# Shaping a nanobody against a head decoration protein

A glutamate on one strand of the target, a head decoration protein, offers its charged carboxylate to the hydrogen-bond donors of an approaching binder. Nearby loops present a threonine and a glutamine, whose side chains provide surfaces to pack against. The binder is a nanobody, and each step below makes one or more substitutions in the working design, the best version so far. All structures and binding outcomes here come from computational prediction, not from experiment.

Target sequence: MENATMQTRNLAFLLSEAAGRRSRSIVTIANGAGKLAAGTVLGKVTATGEYVPASDAEVVGKEGAETAVAILAYGVDATDQAVEVTAIDRDAEAKLPMLSFDASVADQPKTDAKVAQLNAVGIRVR

Starting nanobody: EVQLVESGGGLVQPGGSLRLSCAASGFTIRLHVMSWVRQAPGKGLEWIGRIYAAGNIKYNPSLKSLVTISRDNSKNTLYLQMNSLRAEDTATYYCARDKSYYGYMEYWGQGTTVTVSS

Predicted complex (target, then binder):
């Protein structure tokens, strides 16, 4: 068992959102995605409709998820089963330092690309 | 304690239809990828299709017109509807808990045998 001293607080990345929580949707995090902190940048697998951390490039079997389209609102553990959970997927503003990116998003140009993708769906990242 | 129990197999005439059931215990099927697989006598395993936790279904293209996968989450049961059965559909049919994103089946049922014969 690996203990964490501190965990990212739910919604800590969120600066603002549309009234009535219109920025939120319930999404399915794919079985096997592991422990994901609030603020994880997500892509959607086209074939399955399930969400995983948004990779830098297309991954076989997870096609579509390389495009960032949402941010995980609450931490989850999807190691052994899928998890239905709130994500911010539109009409919001987010704190860049509070976001978590997939390990493949390993430098500033790759991070900038994910930020641009989030901006394109109406999530302004600062 | 994960168990998968298939049922509904048997002898059916060509052109007939059959619905197979897979009762799951020890886990919630809604939260897992579930697959049907068959094995004809003397042949290897043939994947039929899968249903993802979000509800999307993917079929083996060669079988797509012949089968329908569904589930009843309140009964924790997976179904395979087969129509217009032919002799080549004679096989043992298995359900499996599928780790599709990782490329393997982690639990299998014991199978139910379907025989299509005049």
């Amino acid at each position: 068992m690996e203990n964490a001293t501190m965990q990212t607080r739910n919604l800590a990345f969120l600066l603002s959102e549309a009234a009535g929580r219109r920025s939120r949707s319930i999404v399915t995090i794919a079985n096997g995605a592991g422990k994901l902190a609030a603020g994880t940048v997500l892509g959607k697998v086209t074939a399955t409709g399930e969400y995983v951390p948004a990779s830098d490039a297309e991954v076989v079997g997870k096609e579509g998820a390389e495009t960032a389209v949402a941010i995980l609102a609450y931490g989850v553990d999807a190691t052994d089963q899928a998890v239905e959970v709130t994500a911010i997927d539109r009409d919001a503003e987010a704190k860049l330092p509070m976001l978590s990116f997939d390990a493949s998003v390993a430098d500033q140009p790759k991070t900038d690309a994910k930020v641009a993708q989030l901006n394109a769906v109406g999530i302004r990242v600062r | 304690e994960v168990q998968l129990v298939e049922s509904g197999g048997g002898l059916v005439q060509p052109g007939g239809s059959l619905r197979l059931s897979c009762a799951a215990s020890g886990f919630t099927i809604r939260l897992h990828v579930m697959s049907w697989v068959r094995q004809a006598p003397g042949k290897g395993l043939e994947w039929i299709g899968r249903i993802y936790a979000a509800g999307n279904i993917k079929y083996n293209p060669s079988l797509k017109s012949l089968v329908t996968i569904s589930r009843d989450n309140s009964k924790n049961t997976l179904y395979l509807q087969m129509n217009s059965l032919r002799a080549e559909d004679t096989a043992t049919y298995y359900c499996a808990r599928d780790k599709s994103y990782y490329g393997y089946m982690e639990y299998w049922g014991q199978g139910t045998t379907v025989t299509v014969s005049s």

Residues are numbered sequentially along each chain, without an antibody numbering scheme. In the starting model, the nanobody's first binding loop, CDR1, meets target Asn31, Gln81, Ala82 and Glu84. CDR2 covers target Thr48 and the strand glutamate, Glu50, while CDR3 reaches from these toward target Ala30, Asn31 and Gly32.

## The CDR1 and CDR3 contacts

Step 1. What happens when the nanobody takes the CDR1 substitution Leu31Thr?

Result: It is predicted to be damaging. Leu31 rests against target Gln81 and makes a backbone-to-backbone hydrogen bond with target Ala82, whereas the variant cannot be placed reliably. Threonine is shorter, more polar and branched next to the backbone, so it may cover the glutamine poorly or disturb that pairing. Leu31 stays.

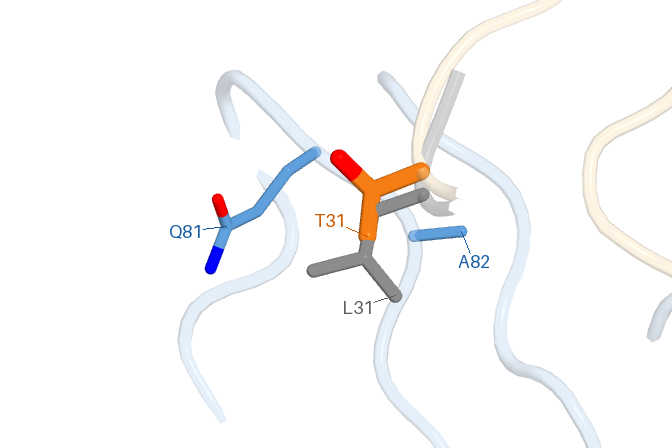
Leu31Thr beside target Gln81 and Ala82, with the old side chain gray, the new one orange and target residues blue. Dashes in these pictures mark polar contacts in a single prediction; the discussion ignores those that don't recur across predictions.

Step 2. How does Lys99Tyr, in CDR3, fare?

Result: The calculation disfavors it. Lys99 donates a hydrogen bond to target Asn31, and with tyrosine no dependable complex emerges. A rigid ring may fit badly where a flexible chain can adjust, and the lysine is kept.

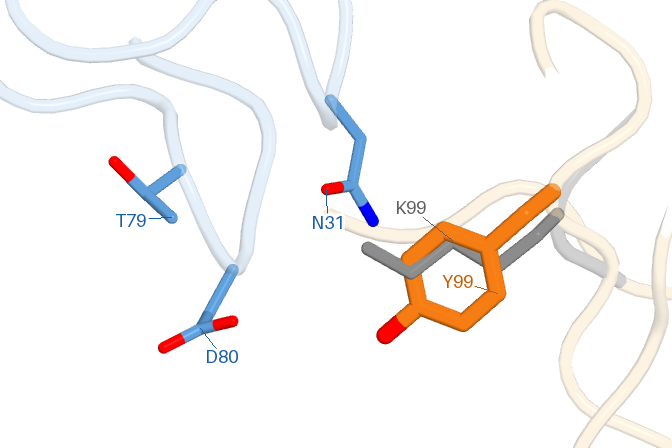
Lys99Tyr with target Asn31, Thr79 and Asp80.

Step 3. What follows from Tyr101Leu, further along CDR3?

Result: This substitution is disfavored. Tyr101 lies against target Ala30, Val45, Thr48 and Lys62 and hydrogen-bonds to Thr48 and Glu50. With leucine, the binding arrangement is uncertain. Ring and hydroxyl disappear together, so lost aromatic surface is a plausible but unproven cause. The starting sequence remains the working design.

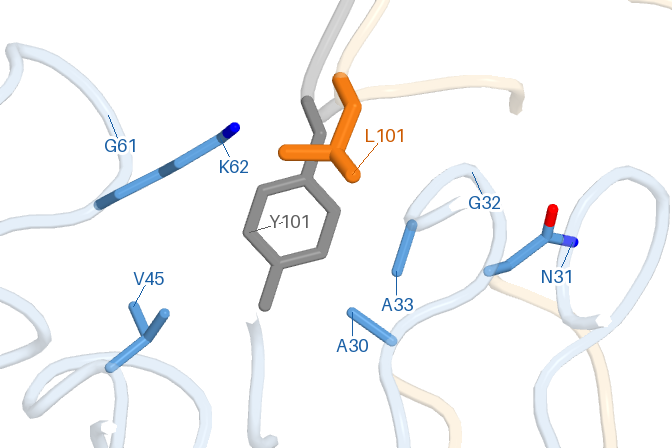
Tyr101Leu among target residues including Ala30, Val45 and Lys62.

## Around target Glu50 and Gln81

Step 4. What is the effect of combining Leu31Ile and His32Gln in CDR1 with Tyr52Arg in CDR2?

Result: The combination is predicted to be severely damaging and is dropped. Beforehand, binder Leu31 and His32 both touch target Gln81, His32 hydrogen-bonds to target Asn31, and Tyr52 covers target Thr48 and Glu50. The variant has no trustworthy placement. Replacing rings with flexible polar chains may cost packing, but no single substitution can be blamed.

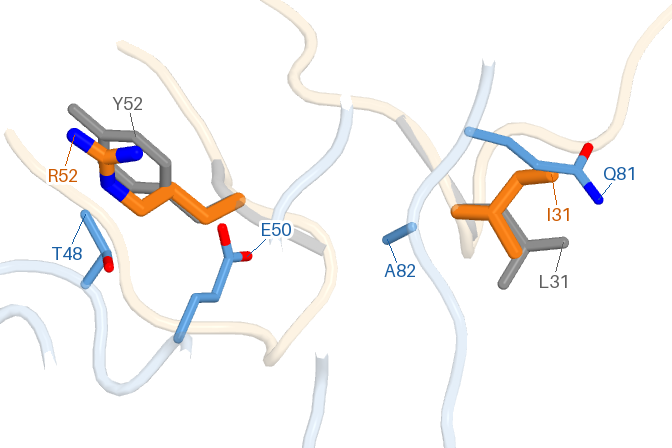
Leu31Ile and Tyr52Arg, laid onto the earlier design's pose, with target Thr48, Glu50, Gln81 and Ala82.

Step 5. How does the design respond to Val33Trp in CDR1?

Result: The change is predicted to be advantageous. Val33 makes no lasting contact, while tryptophan reaches target Thr48 and hydrogen-bonds to target Glu50. Its indole probably suits this spot by pairing a broad face for the threonine with an NH donor for the carboxylate.

The surroundings shift too. Binder Arg30 gains a hydrogen bond to target Thr28 and packing against Glu84, and binder Ala54 meets target Gly49. Binder His32 and Lys99 lose their hydrogen bonds to target Asn31, and Tyr101 leaves target Ala30, suggesting that those contacts are dispensable. Trp33 joins the working design.

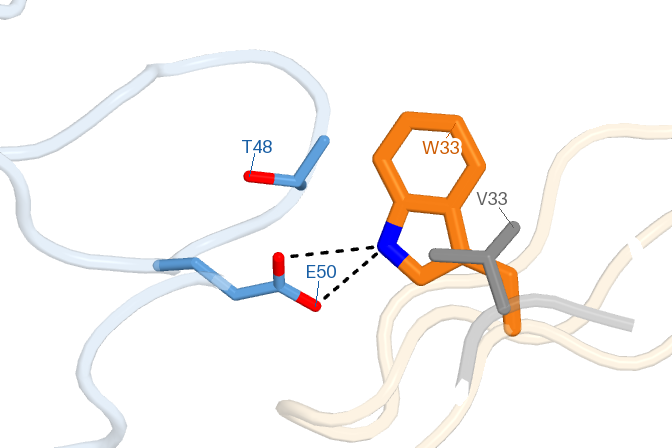
Val33Trp with target Thr48 and Glu50.

Step 6. What do the neighboring substitutions Leu31His and His32Phe do together?

Result: The pair is favored by the calculation, and both carry forward. Binder His31 keeps the backbone bond to target Ala82 and the packing on Gln81. It gives up leucine's packing on Ala82 but adds a hydrogen bond to Gln81. Binder Phe32 lies against Gln81, as histidine did. Flat rings may suit the glutamine's planar amide, although the contribution of each substitution is unresolved.

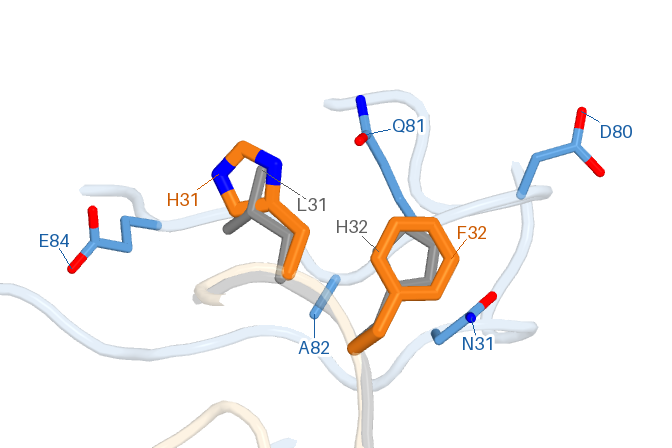
Leu31His and His32Phe with target Asn31, Asp80, Gln81, Ala82 and Glu84.

Step 7. What comes of pairing Phe32Val with Tyr52Phe?

Result: The calculation strongly disfavors the pair, so neither is kept. Phe32 contacts target Gln81 and Tyr52 contacts target Thr48, but the variant finds no convincing fit. One substitution removes a ring and the other only a hydroxyl, and this step cannot separate their costs.

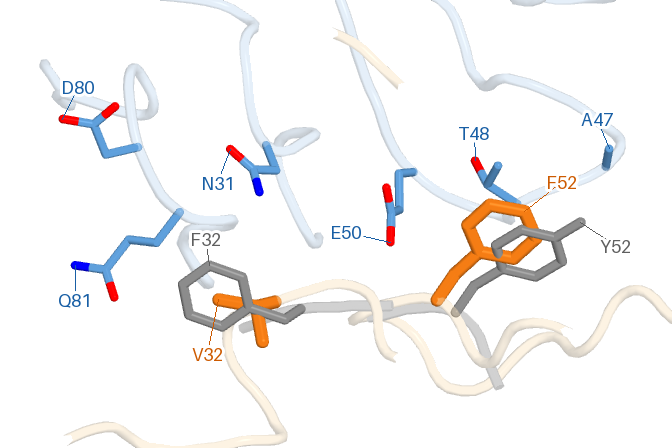
Phe32Val and Tyr52Phe with target residues including Thr48, Glu50 and Gln81.

## The Gln81 loop and the edges of the site

Step 8. How do His31Phe, Lys58Glu and Tyr101Phe, one in each binding loop, fare as a set?

Result: Together they are predicted to be advantageous, and all enter the working design. Binder Phe31 loses histidine's hydrogen bond to target Gln81, but packs against both Gln81 and Ala82 and preserves the backbone bond. Binder position 58 has no persistent contact with either charge. Tyr101 has by now lost its steady contacts, whereas Phe101 touches target Gly61. Added nonpolar packing could explain the gain, though the credit belongs to the set.

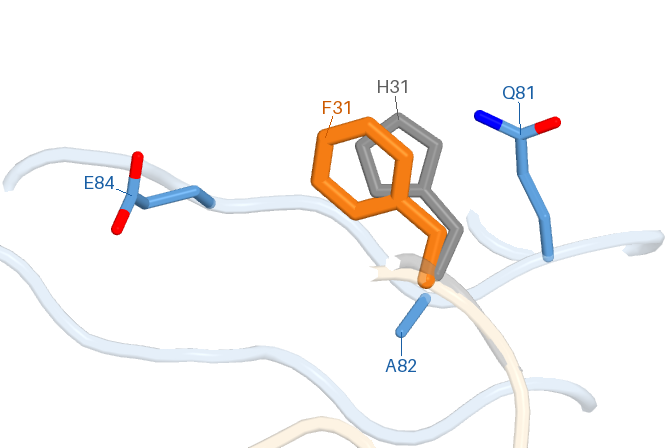
His31Phe with target Gln81, Ala82 and Glu84.

Step 9. What does Ile57Thr do in CDR2?

Result: It is disfavored, and Ile57 stays. Neither side chain steadily touches the target, yet binder Phe101 loses its contact with target Gly61. The local contacts do not explain this; an indirect effect on loop shape is possible.

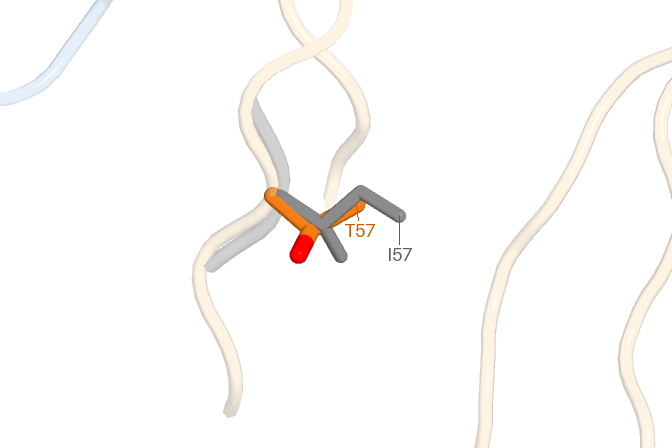
Ile57Thr, with no target residue near enough to be drawn.

Step 10. What is the outcome of Phe32Leu in CDR1?

Result: It is predicted to be highly damaging. Phe32 packs against target Gln81, while the leucine variant has no well-defined position on the target. Leucine is also hydrophobic, which suggests that the ring's shape or reach matters beyond its oily character. Phe32 is retained.

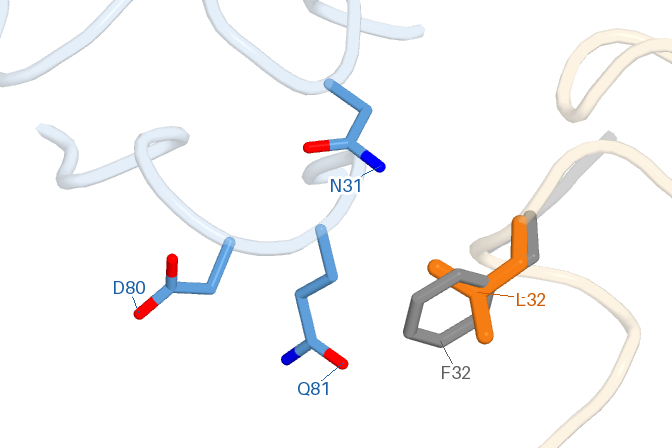
Phe32Leu with target Asn31, Asp80 and Gln81.

Step 11. What if CDR1 takes Arg30Tyr, Phe31Tyr and Trp33Tyr at once?

Result: The set is strongly disfavored and is discarded. In the working design, Arg30 forms a salt bridge with target Glu84, Phe31 covers target Gln81 and Ala82, and Trp33 engages target Thr48 and Glu50. No reliable complex is predicted for the variant. Tyrosine supplies neither arginine's charge nor the indole's geometry, so there are several possible causes.

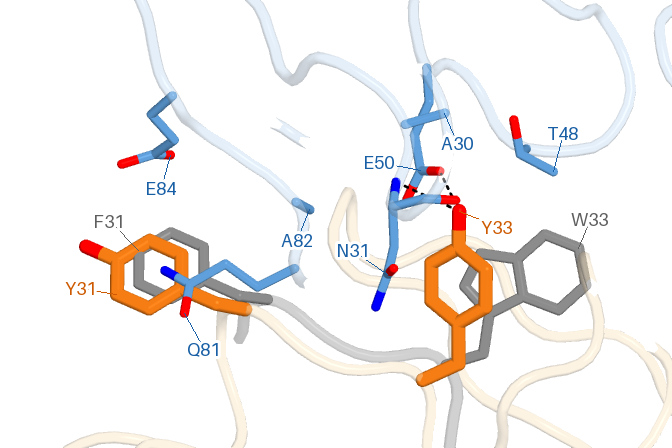
Phe31Tyr and Trp33Tyr with target residues including Thr48, Glu50, Gln81 and Ala82.

## The Thr48 and Gln81 patches

Step 12. How does Tyr52Thr, in CDR2, compare with the working design?

Result: The calculation disfavors it by a wide margin. Like tyrosine, Thr52 packs against target Thr48, and it adds a hydrogen bond to that residue's backbone. Binder Trp33 also gains packing on target Glu50, and Phe101 on target Ala30. These gains do not explain the outcome, and they show that extra contacts need not mean a better design. The larger ring may fill space that threonine cannot. Tyr52 stays.

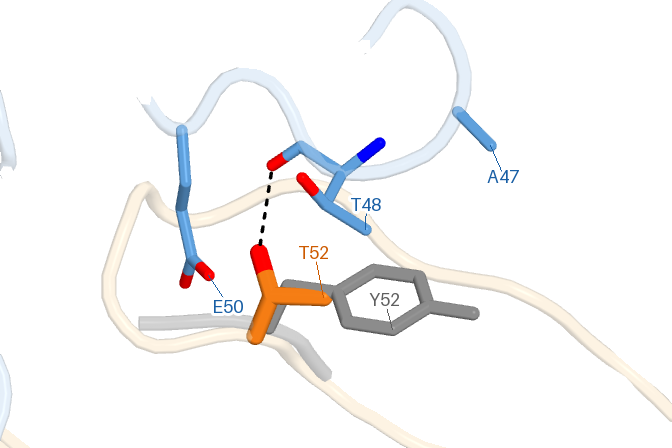
Tyr52Thr with target Ala47, Thr48 and Glu50.

Step 13. What does Phe32Val do on its own?

Result: It is predicted to be severely damaging and is not adopted. The ring that lay against target Gln81 is gone, and the nanobody's placement becomes uncertain. This substitution could therefore account for step 7 by itself, leaving the effect of Tyr52Phe unknown. Together with step 10, it points to a preference for a ring at binder position 32.

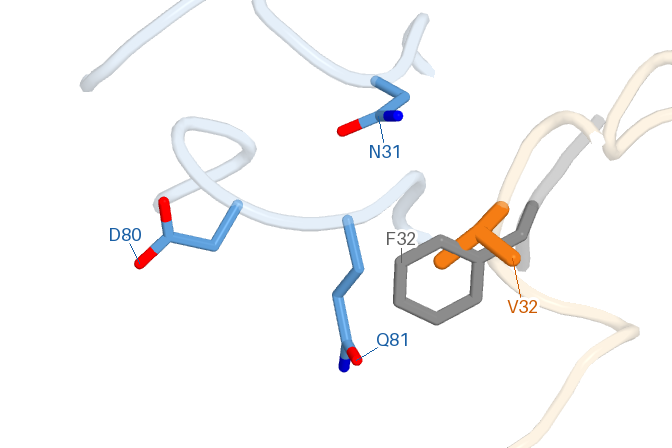
Phe32Val with target Asn31, Asp80 and Gln81.

Step 14. What happens with Phe31Trp in CDR1 and Ala54Arg in CDR2?

Result: The pair is heavily disfavored, leaving the working design unchanged. Phe31 fits against target Gln81 and Ala82, while Ala54 sits against target Thr28 and Gly49 and hydrogen-bonds through its backbone to Glu50. The variant yields no credible arrangement. Both replacements are larger, so crowding at either position is a reasonable guess.

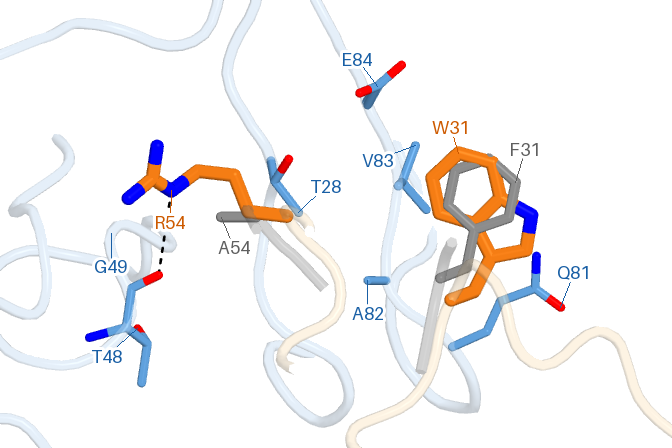
Phe31Trp and Ala54Arg with target residues including Thr28, Gly49, Gln81 and Ala82.

Step 15. What is predicted for Trp33Tyr, Tyr52Leu and Asn56Tyr together?

Result: They are predicted to be very damaging, and none is kept. The original residues all pack around target Thr48. Trp33 also hydrogen-bonds to target Glu50, and Asn56 to the backbone of target Ala47 and Thr48. With this cluster rebuilt, the complex cannot be modelled with confidence. Its shape and donor positions probably matter, but the individual effects are unknown.

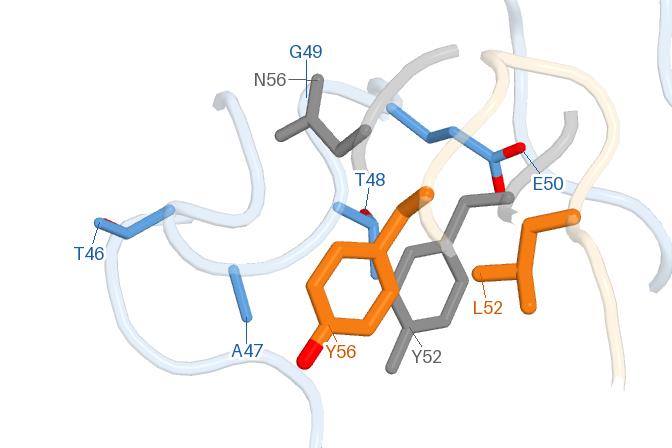
Asn56Tyr and Tyr52Leu with target residues Thr46 through Glu50.

Step 16. How does Tyr52His fare alongside the CDR3 substitution Lys99Thr?

Result: The calculation strongly disfavors this variant, and it is set aside. Tyr52 rests on target Thr48, whereas Lys99 only grazes target Asn31; where their replacements would sit is unclear. The smaller, more polar ring at position 52 is a natural suspect, though Lys99Thr may contribute.

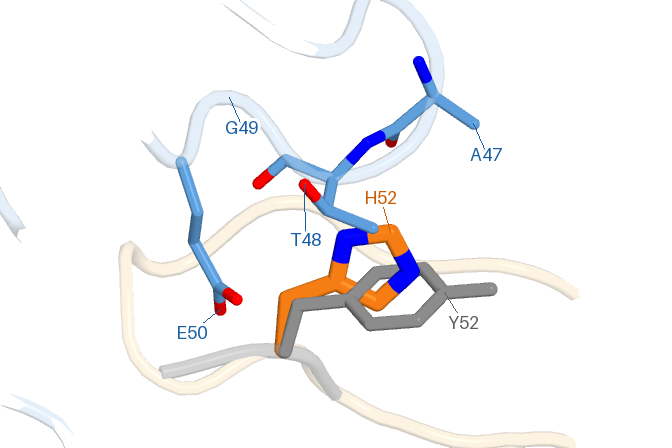
Tyr52His, laid onto the earlier design's pose, with target Ala47, Thr48, Gly49 and Glu50.

Step 17. What about Tyr52Lys alone?

Result: Lysine is predicted to be highly damaging. Tyrosine's packing on target Thr48 gives way to a complex with no dependable geometry. A positive charge near target Glu50 might seem attractive, but it apparently cannot make up for the lost ring, in keeping with step 12. Tyr52 remains.

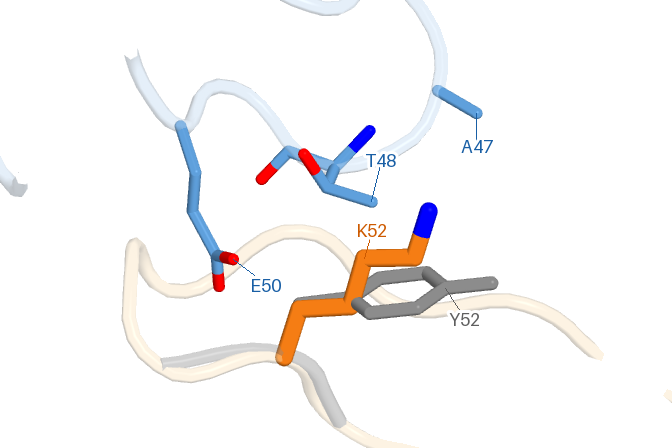
Tyr52Lys, laid onto the earlier design's pose, with target Ala47, Thr48 and Glu50.

## CDR3 beside target Gly32

Step 18. What is the effect of Tyr102Thr in CDR3?

Result: It is favored by the calculation and is kept. Tyr102 only brushes target Gly32, and Thr102 has no steady contact. Elsewhere, binder Trp33 gains packing on target Glu50, and Phe101 trades target Gly61 for Ala30. Removing a bulky, little-used ring may let the neighboring side chains settle better.

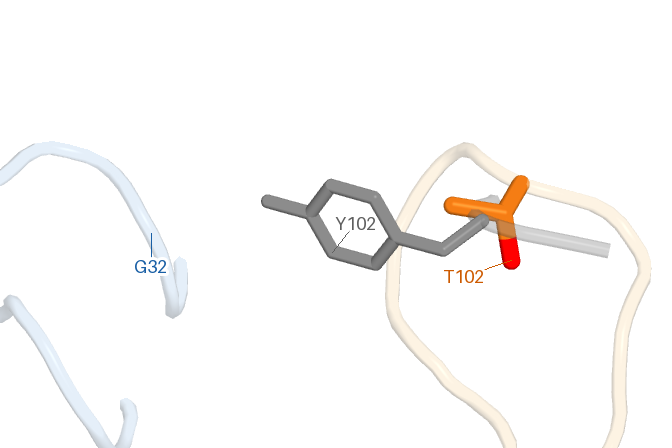
Tyr102Thr with target Gly32.

## The whole interface

The design from step 18 is the best overall and is strongly favored over the start by the calculation. It carries Leu31Phe, His32Phe, Val33Trp, Lys58Glu, Tyr101Phe and Tyr102Thr, and its interface is predicted with confidence.

Final nanobody: EVQLVESGGGLVQPGGSLRLSCAASGFTIRFFWMSWVRQAPGKGLEWIGRIYAAGNIEYNPSLKSLVTISRDNSKNTLYLQMNSLRAEDTATYYCARDKSFTGYMEYWGQGTTVTVSS

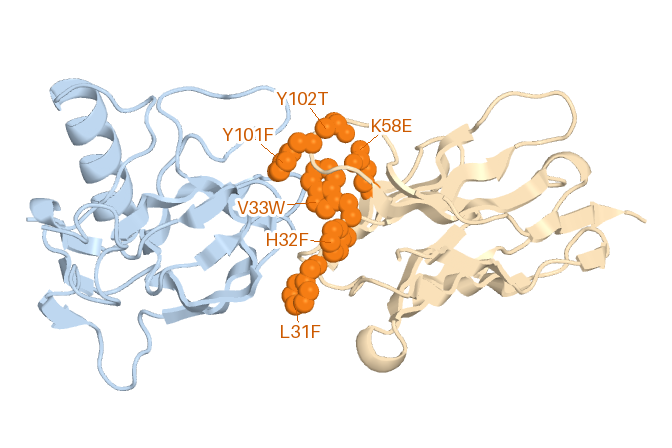
The final complex, with the target pale blue, the binder pale orange and side chains that differ from the start as orange spheres.

Around target Thr48 and Glu50, the predictions favor aromatic packing combined with hydrogen-bond donors. Binder Trp33 and Tyr52 have the clearest support, each from single substitutions. The best design also keeps the small Ala53 and Ala54, whose backbones bond to target Glu50, and Asn56, which bonds to the target backbone at Ala47 and Thr48.

At target Gln81, the predictions favor a ring at binder position 32, with phenylalanine well ahead of leucine or valine. Binder position 31 accommodates leucine, histidine or phenylalanine, each preserving the backbone bond to target Ala82, and Arg30 supplies a positive charge for target Glu84. In CDR3, the favored pattern is lysine at 99, an aromatic ring at 101 against target Ala30 and Lys62, and the smaller threonine at 102.

On these predictions, the binder substitutions to avoid are threonine at 31 or 57, leucine or valine at 32, threonine or lysine at 52, tyrosine at 99 and leucine at 101. Bulky residues at 54 and 56 also deserve caution, although they are disfavored only in combinations that leave their own effects unresolved.